A minibinder for glutathione S-transferase kappa 2

The binder covers a patch of helices and loops on glutathione S-transferase kappa 2 from Caenorhabditis elegans, where nonpolar side chains lie among arginines and exposed backbone. All structures here are predicted, and each binding outcome is computed from the modelled interface rather than measured.

Target sequence: MPNRKVVKFFFDVISPYSYFGFEGITRHRSVWKTPIQMKPFFFAGVVRHTENPGLPLRIPIKEKYMHKDLLFSAQYWGIPFRLPKDYTNMMLNTSSIVPQRILVASQLRDNVLMEDVARGLWHRFYAYGKPIFTKSQVAEVLRDLHVKDVDELVMMSDSAEVKNILRENTDEAIGNGCFGAPWMHITDGHGKVLQTVFGSDRLPQVADFLAEPFKGPMREKKPNA

Starting binder, 63 residues: MDFDFLFSSSDEEVVEFMNKLLNDPNTPEDKKIYLPSFRALIDFIISPEEKRELLEEFKRVFG

Modelled complex:
Amino acid sequence: MPNRKVVKFFFDVISPYSYFGFEGITRHRSVWKTPIQMKPFFFAGVVRHTENPGLPLRIPIKEKYMHKDLLFSAQYWGIPFRLPKDYTNMMLNTSSIVPQRILVASQLRDNVLMEDVARGLWHRFYAYGKPIFTKSQVAEVLRDLHVKDVDELVMMSDSAEVKNILRENTDEAIGNGCFGAPWMHITDGHGKVLQTVFGSDRLPQVADFLAEPFKGPMREKKPNA
Amino acid sequence: MDFDFLFSSSDEEVVEFMNKLLNDPNTPEDKKIYLPSFRALIDFIISPEEKRELLEEFKRVFG
């Protein structure tokens, strides 16, 4: 029987685990028959619904583990990765709303463009340690990628259409119990949610549920190949 | 401090005020940690009703 399922992949570029999940799932696109729908969403909006909206929970031993786990996971996926300087403080003083809206605007042009921009933003932030949080910072990535009509794209990111899409993607994830990123829905051909999944480390179980192969990290696979 | 002026301020003015509080040495540290969340959410919300609700919560935390 044909597989009528879809994977919706919800992500925020501020999340390093979204980066790992994004690369992992896009590398599998060439061996999976199940389509993947990329859903930029706003993680700070998700966090507000988790009963601790104004106070980040910071447990020093868990933070140390997370920093080690990020490097461990990046090695598994073969992703050049380092934490930006002063990472914890930077995360408290930044918002991903600007890059996320520019990703939605990019997606309205072309989903491949949005994926290229997301990867460019992650390279800038998590490989080169440069910030990605203002329009001018994101525009530098867009220009480096030779994106057409950068000023128009940035202006479009302020449109009601883009704002509504980002809000709707965020609300969709929240409505299905989302508490973290990356987040996935596996749906049937009619959009019914069959399974919800949190985390970049669940792709083997996602593949199994889909009856699709999981080929490990596929470190030599280029995106969108 | 009286925060009622925020309810008639633009989103940009609200964010600017929250940035001033974040940089103010007199702002208690246990309150500064909420400012990034409030600031981010001002830009994210769409409706005047949501803005009012968020500013009411802000007033409760900082008032």
């Amino acid at each position: 029987m044909p597989n009528r399922k879809v994977v919706k992949f919800f992500f925020d570029v501020i999340s390093p685990y979204s980066y790992f999940g994004f690369e992992g799932i896009t590398r599998h696109r060439s061996v999976w028959k199940t389509p993947i729908q990329m859903k930029p969403f706003f993680f700070a909006g998700v966090v507000r619904h988790t009963e601790n909206p104004g106070l980040p929970l910071r447990i020093p031993i868990k933070e140390k583990y997370m920093h080690k786990d990020l490097l461990f996971s990046a090695q598994y996926w073969g992703i050049p990765f380092r934490l930006p300087k002063d990472y914890t403080n930077m995360m408290l003083n930044t918002s991903s709303i600007v890059p996320q809206r520019i990703l939605v605007a990019s997606q309205l042009r072309d989903n491949v463009l949005m994926e290229d921009v997301a990867r460019g933003l992650w390279h800038r932030f998590y490989a080169y340690g440069k910030p990605i949080f203002t329009k001018s910072q994101v525009a530098e990535v867009l220009r480096d990628l030779h994106v057409k009509d950068v000023d128009e794209l940035v202006m479009m990111s302020d449109s009601a259409e883009v704002k509504n899409i980002l809000r709707e993607n965020t609300d969709e994830a929240i409505g299905n119990g989302c508490f973290g990123a990356p987040w996935m829905h596996i749906t049937d051909g009619h959009g019914k949610v069959l399974q919800t999944v949190f985390g970049s480390d669940r792709l083997p179980q996602v593949a199994d549920f889909l009856a699709e192969p999981f080929k490990g990290p596929m470190r030599e696979k280029k995106p969108n190949a | 401090m009286d925060f009622d002026f925020l309810f008639s301020s633009s989103d940009e003015e609200v964010v600017e005020f929250m940035n001033k509080l974040l940089n103010d040495p007199n702002t208690p540290e246990d309150k500064k940690i909420y400012l990034p969340s409030f600031r981010a959410l001002i830009d994210f919300i769409i409706s005047p009703e949501e803005k009012r609700e968020l500013l009411e919560e802000f007033k409760r935390v900082f008032g």

At the start, the binder's third helix makes most of the contact, setting Phe44 against the target's Phe42, Ile97, Arg167 and Thr170. From its fourth helix, Glu50 and Glu57 form salt bridges with target Arg167 and Arg48, respectively.

Round 1. With N19Q and D43P, computed binding goes up. In the binder's second helix, Asn19 has no steady partner, while the longer Gln19 hydrogen-bonds to target Asn93. In the third, Pro43 keeps the backbone hydrogen bond that Asp43 makes to target Arg101, though not its contact with Ile97. Either swap could account for the gain, and both enter the running best.

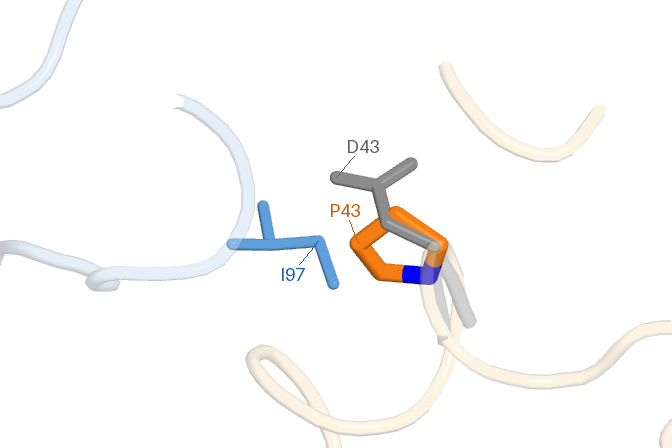
D43P beside target Ile97, with the old side chain in gray, the new one in orange and the target in blue. Each close-up shows one of several predicted models, with close polar atoms joined by dashes; the description keeps to bonds found in a majority of the models.

Round 2. E57W is expected to give a weaker binder. Binder Glu57 pairs with target Arg48 and touches Pro53, whereas tryptophan only rests against the arginine. New contacts along the third helix apparently do not repay the lost charge pair, and the glutamate stays.

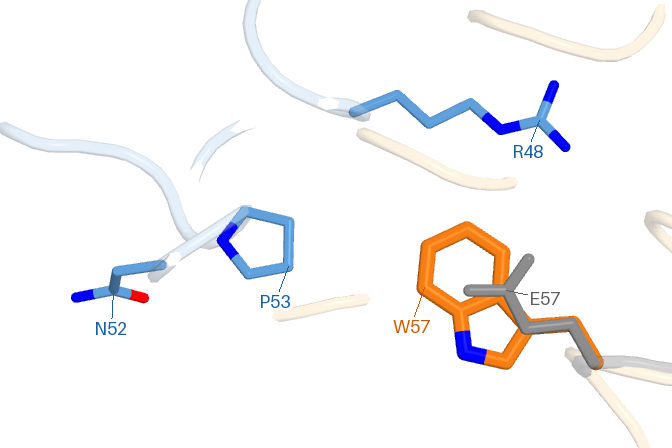
E57W with target Arg48, Asn52 and Pro53.

Round 3. F44Y and E57M together send computed binding far down. Binder Tyr44 keeps most of the phenylalanine's neighbours but loses target Leu166, and Met57 lies against target Arg48 and Pro53 with no salt bridge. Losing the charge may matter again, but the effects are not separated. Neither swap is kept.

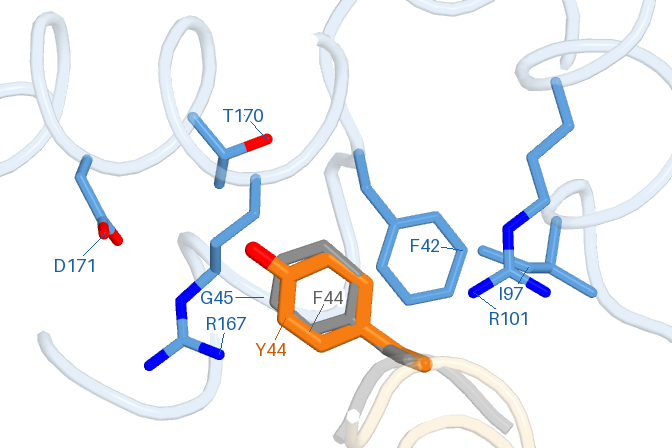
F44Y among target Phe42, Ile97, Arg167 and Thr170.

Round 4. The design with F38I and A40Y is expected to be a much weaker binder. In the running best, Phe38 has no steady target contact, and Ala40 only grazes target Phe42, Ala44 and Ser95. The variant cannot be placed reliably on the target, so no new contacts explain the result. Tyrosine may crowd the interface, or isoleucine may disturb the binder's fold; both are dropped.

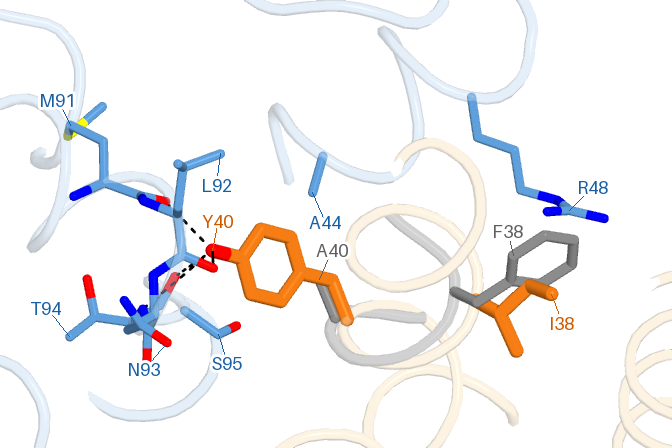
A40Y and F38I, with target Ala44, Arg48 and Met91 through Ser95.

Round 5. S37L makes computed binding go up. Ser37, in the binder's third helix, only brushes target Leu55, while leucine settles against target Ala44, Val47 and Pro53. A larger aliphatic side chain probably covers this nonpolar patch better than a small hydroxyl does. Among other gains, binder Glu50 forms a salt bridge with target Arg48. Leu37 joins the running best.

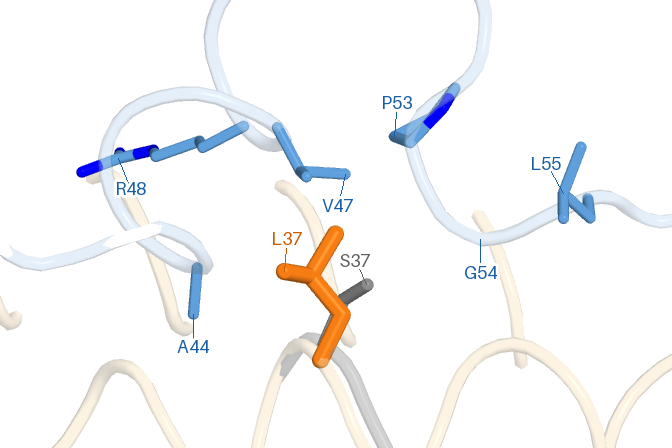
S37L with target Ala44, Val47, Pro53 and Leu55.

Round 6. F44Y alone leaves computed binding about level. The binder's ring still meets target Phe42, Ile97, Arg167 and Thr170 but leaves Gly45 and Leu166, and binder Ile46 comes away from target Asn164 and Arg167. The added hydroxyl seems tolerated here without benefit, so Phe44 remains.

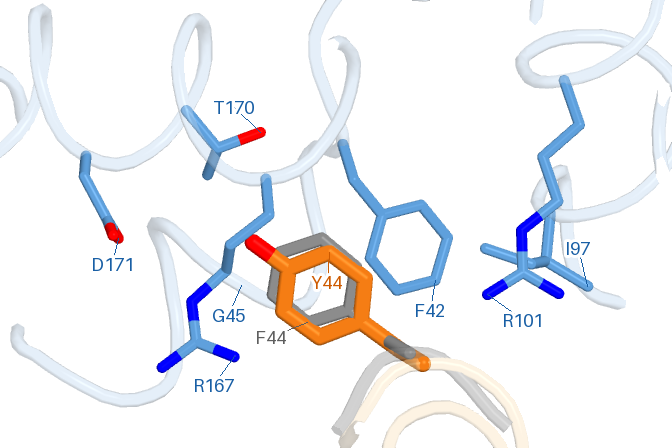
F44Y with target Phe42, Gly45, Ile97 and Arg167.

Round 7. With L37W and F44H, computed binding goes down sharply. The swaps replace the binder side chains covering the target's Val47 and Phe42 patches, and the prediction finds no dependable arrangement for the complex. Tryptophan may be too bulky or histidine too polar, but there are no contacts to decide between them. The running best stands.

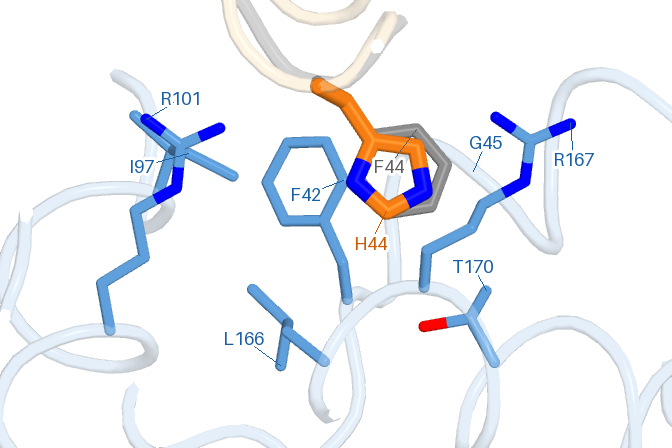
F44H among target Phe42, Ile97, Leu166 and Thr170.

Round 8. I33V is expected to bind about as well as the running best. Either side chain at binder position 33 only skims the target loop at Gly54 and Leu55, which may be why removing a carbon matters little. Isoleucine is retained.

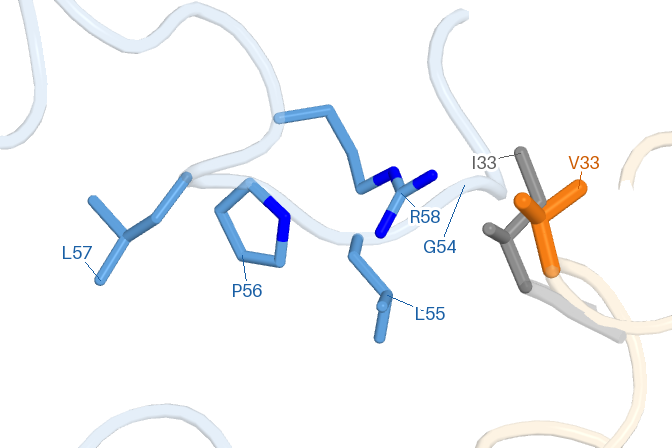
I33V beside target residues Gly54 through Arg58.

Round 9. A40K with F44Y brings no clear change in computed binding. Binder Lys40 reaches further than alanine, lying along target Ala44 and Ser95 and hydrogen-bonding to the backbone of Met91 and Thr94. Meanwhile, binder Tyr44 again loses target Gly45 and Leu166, and binder Leu37 loses target Pro53. Gains and losses may cancel, and neither swap goes forward.

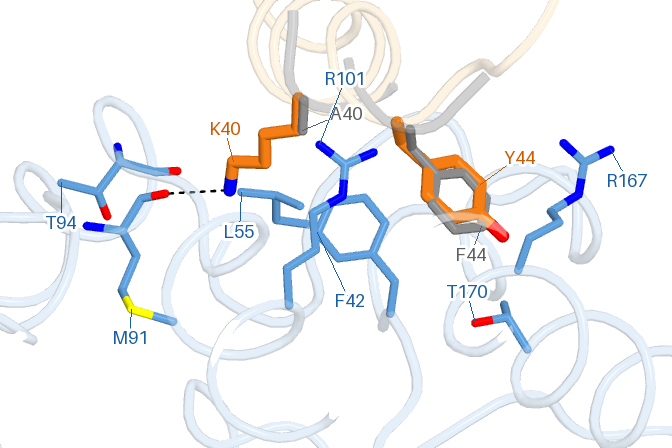
F44Y and A40K with target Phe42, Met91, Thr94 and Arg167.

Round 10. Combining I33V and A40K gives what is expected to be a weaker binder. Binder Val33 now sits against target Gly54 and Leu55, with a backbone hydrogen bond to the latter, and Lys40 bonds to the backbone of target Met91. However, binder Arg39 loses its hold on target Leu92 and Asn93, and binder Leu41 leaves target Ala44. The new contacts may displace more useful ones, and the pair is discarded.

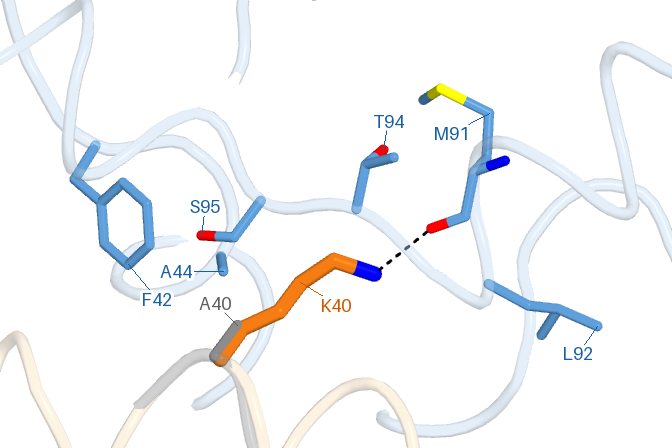
A40K with target Ala44, Met91, Leu92 and Ser95.

Round 11. Computed binding goes down with F44Y and L54F. In the binder's fourth helix, Phe54 lies against target Arg48, which leucine hardly reaches. Binder Tyr44 gains hydrogen bonds to target Arg167 but loses Gly45 and Leu166. Binder Arg39 again parts from target Leu92 and Asn93, a possible cost shared with round 10. The running best is unchanged.

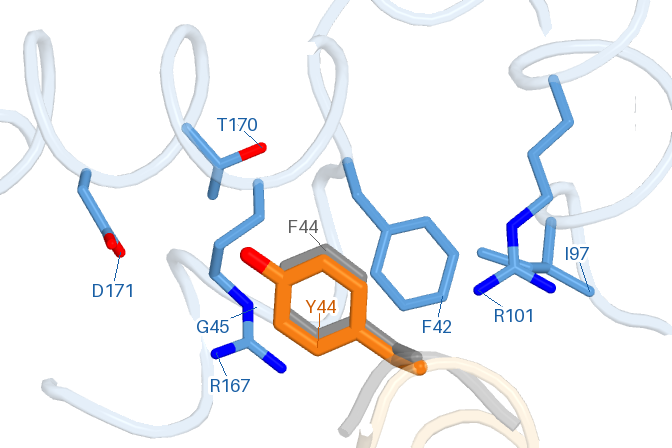
F44Y with target Phe42, Gly45, Arg167 and Thr170.

Round 12. The design with Y34H and L54F is expected to be a slightly stronger binder. Where binder Tyr34 touches target Pro53, histidine lies against Gly54 and Leu55 and hydrogen-bonds to the Gly54 backbone. Binder Phe54 again meets target Arg48. A small polar ring suits exposed backbone, and an aromatic face suits arginine, so either could supply the modest gain. Both enter the running best.

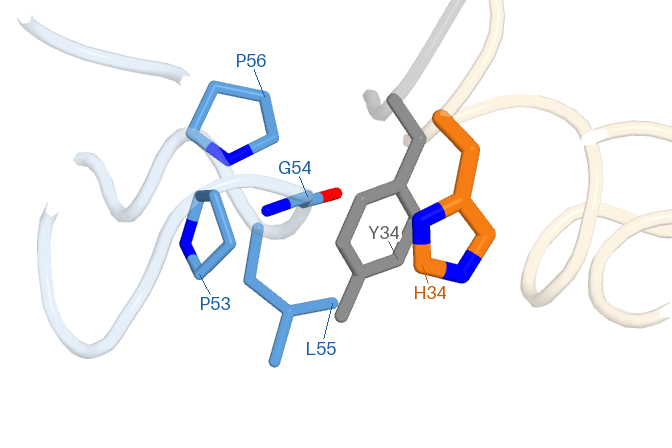
Y34H beside the target loop from Pro53 to Pro56.

Round 13. After F54Q, computed binding holds roughly steady. The binder's glutamine hydrogen-bonds to target Arg48 in place of the ring's packing, which may be an even exchange. Binder His34 loses its loop contacts, while Ile33 and Pro36 gain contacts with target Leu55. The running best keeps Phe54.

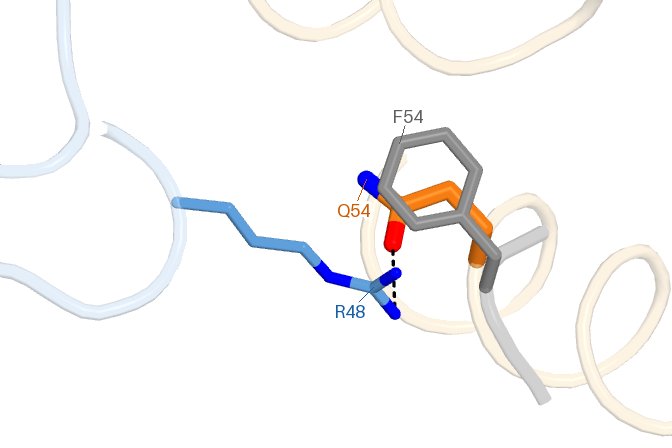
F54Q next to target Arg48.

Round 14. F44Y, made alone on the current running best, takes computed binding down. Binder Tyr44 loses target Leu166, and binder His34 shifts from target Gly54 and Leu55 to the backbone of Asn52. The same swap is neutral in round 6, so its cost seems to depend on the rest of the interface. Phenylalanine stays.

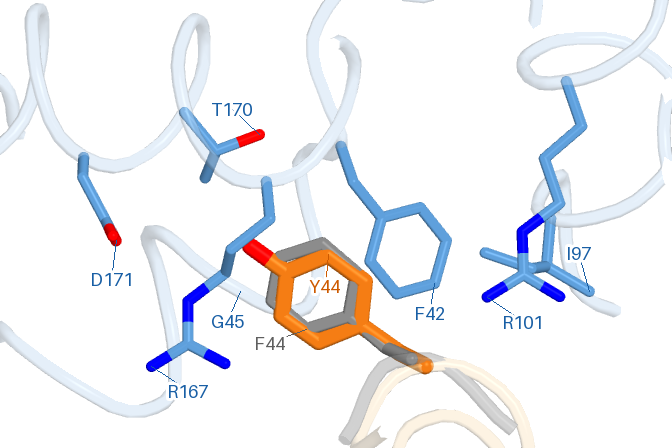
F44Y surrounded by target Phe42, Ile97, Arg101, Arg167 and Thr170.

The best design overall comes from round 12 and carries N19Q, Y34H, S37L, D43P and L54F. Its interface is predicted with confidence, and it is expected to be a much stronger binder than the starting design.

Final binder: MDFDFLFSSSDEEVVEFMQKLLNDPNTPEDKKIHLPLFRALIPFIISPEEKREFLEEFKRVFG

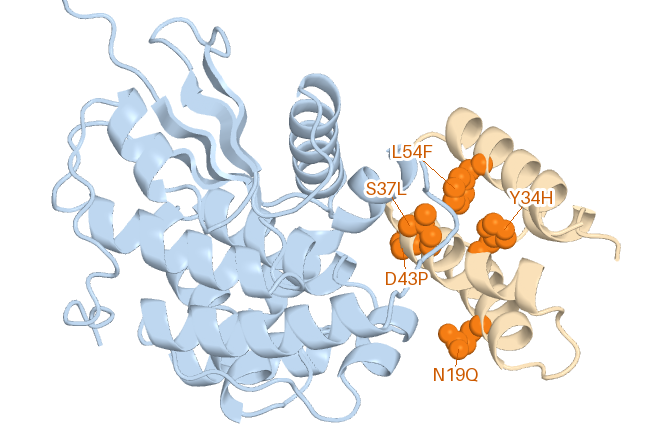
The final complex, with the target in pale blue, the binder in pale orange and side chains that differ from the start as orange spheres.

Against this target, the predictions favor a nonpolar centre on the binder's third helix. Phe44 covers target Phe42, Ile97, Leu166, Arg167 and Thr170, and Leu41 meets target Ala44 and Arg48. Leu37, the only gain traced to a single swap, supplies a medium-sized aliphatic side chain for target Ala44, Val47 and Pro53.

Around that centre, the favored binder uses His34 and Arg39 to hydrogen-bond to the target backbone at Gly54 and Leu92, and the backbone of its own Pro43 to engage target Arg101. It answers the target's Arg48 and Arg167 with acids, Glu50 pairing with both and Glu57 with Arg48. Binder position 54 meets Arg48 about equally well with a ring or an amide. Binder Gln19 is carried along, but its own contribution is unresolved.

The predictions argue against replacing binder Glu57 with a nonpolar residue, and against tyrosine at position 44, which is neutral at best. They also disfavor F38I with A40Y and L37W with F44H, although the blame within each pair is unknown. Lysine at binder position 40 adds hydrogen bonds with no predicted gain in either pairing, so a new contact is best weighed against what the rest of the interface gives up.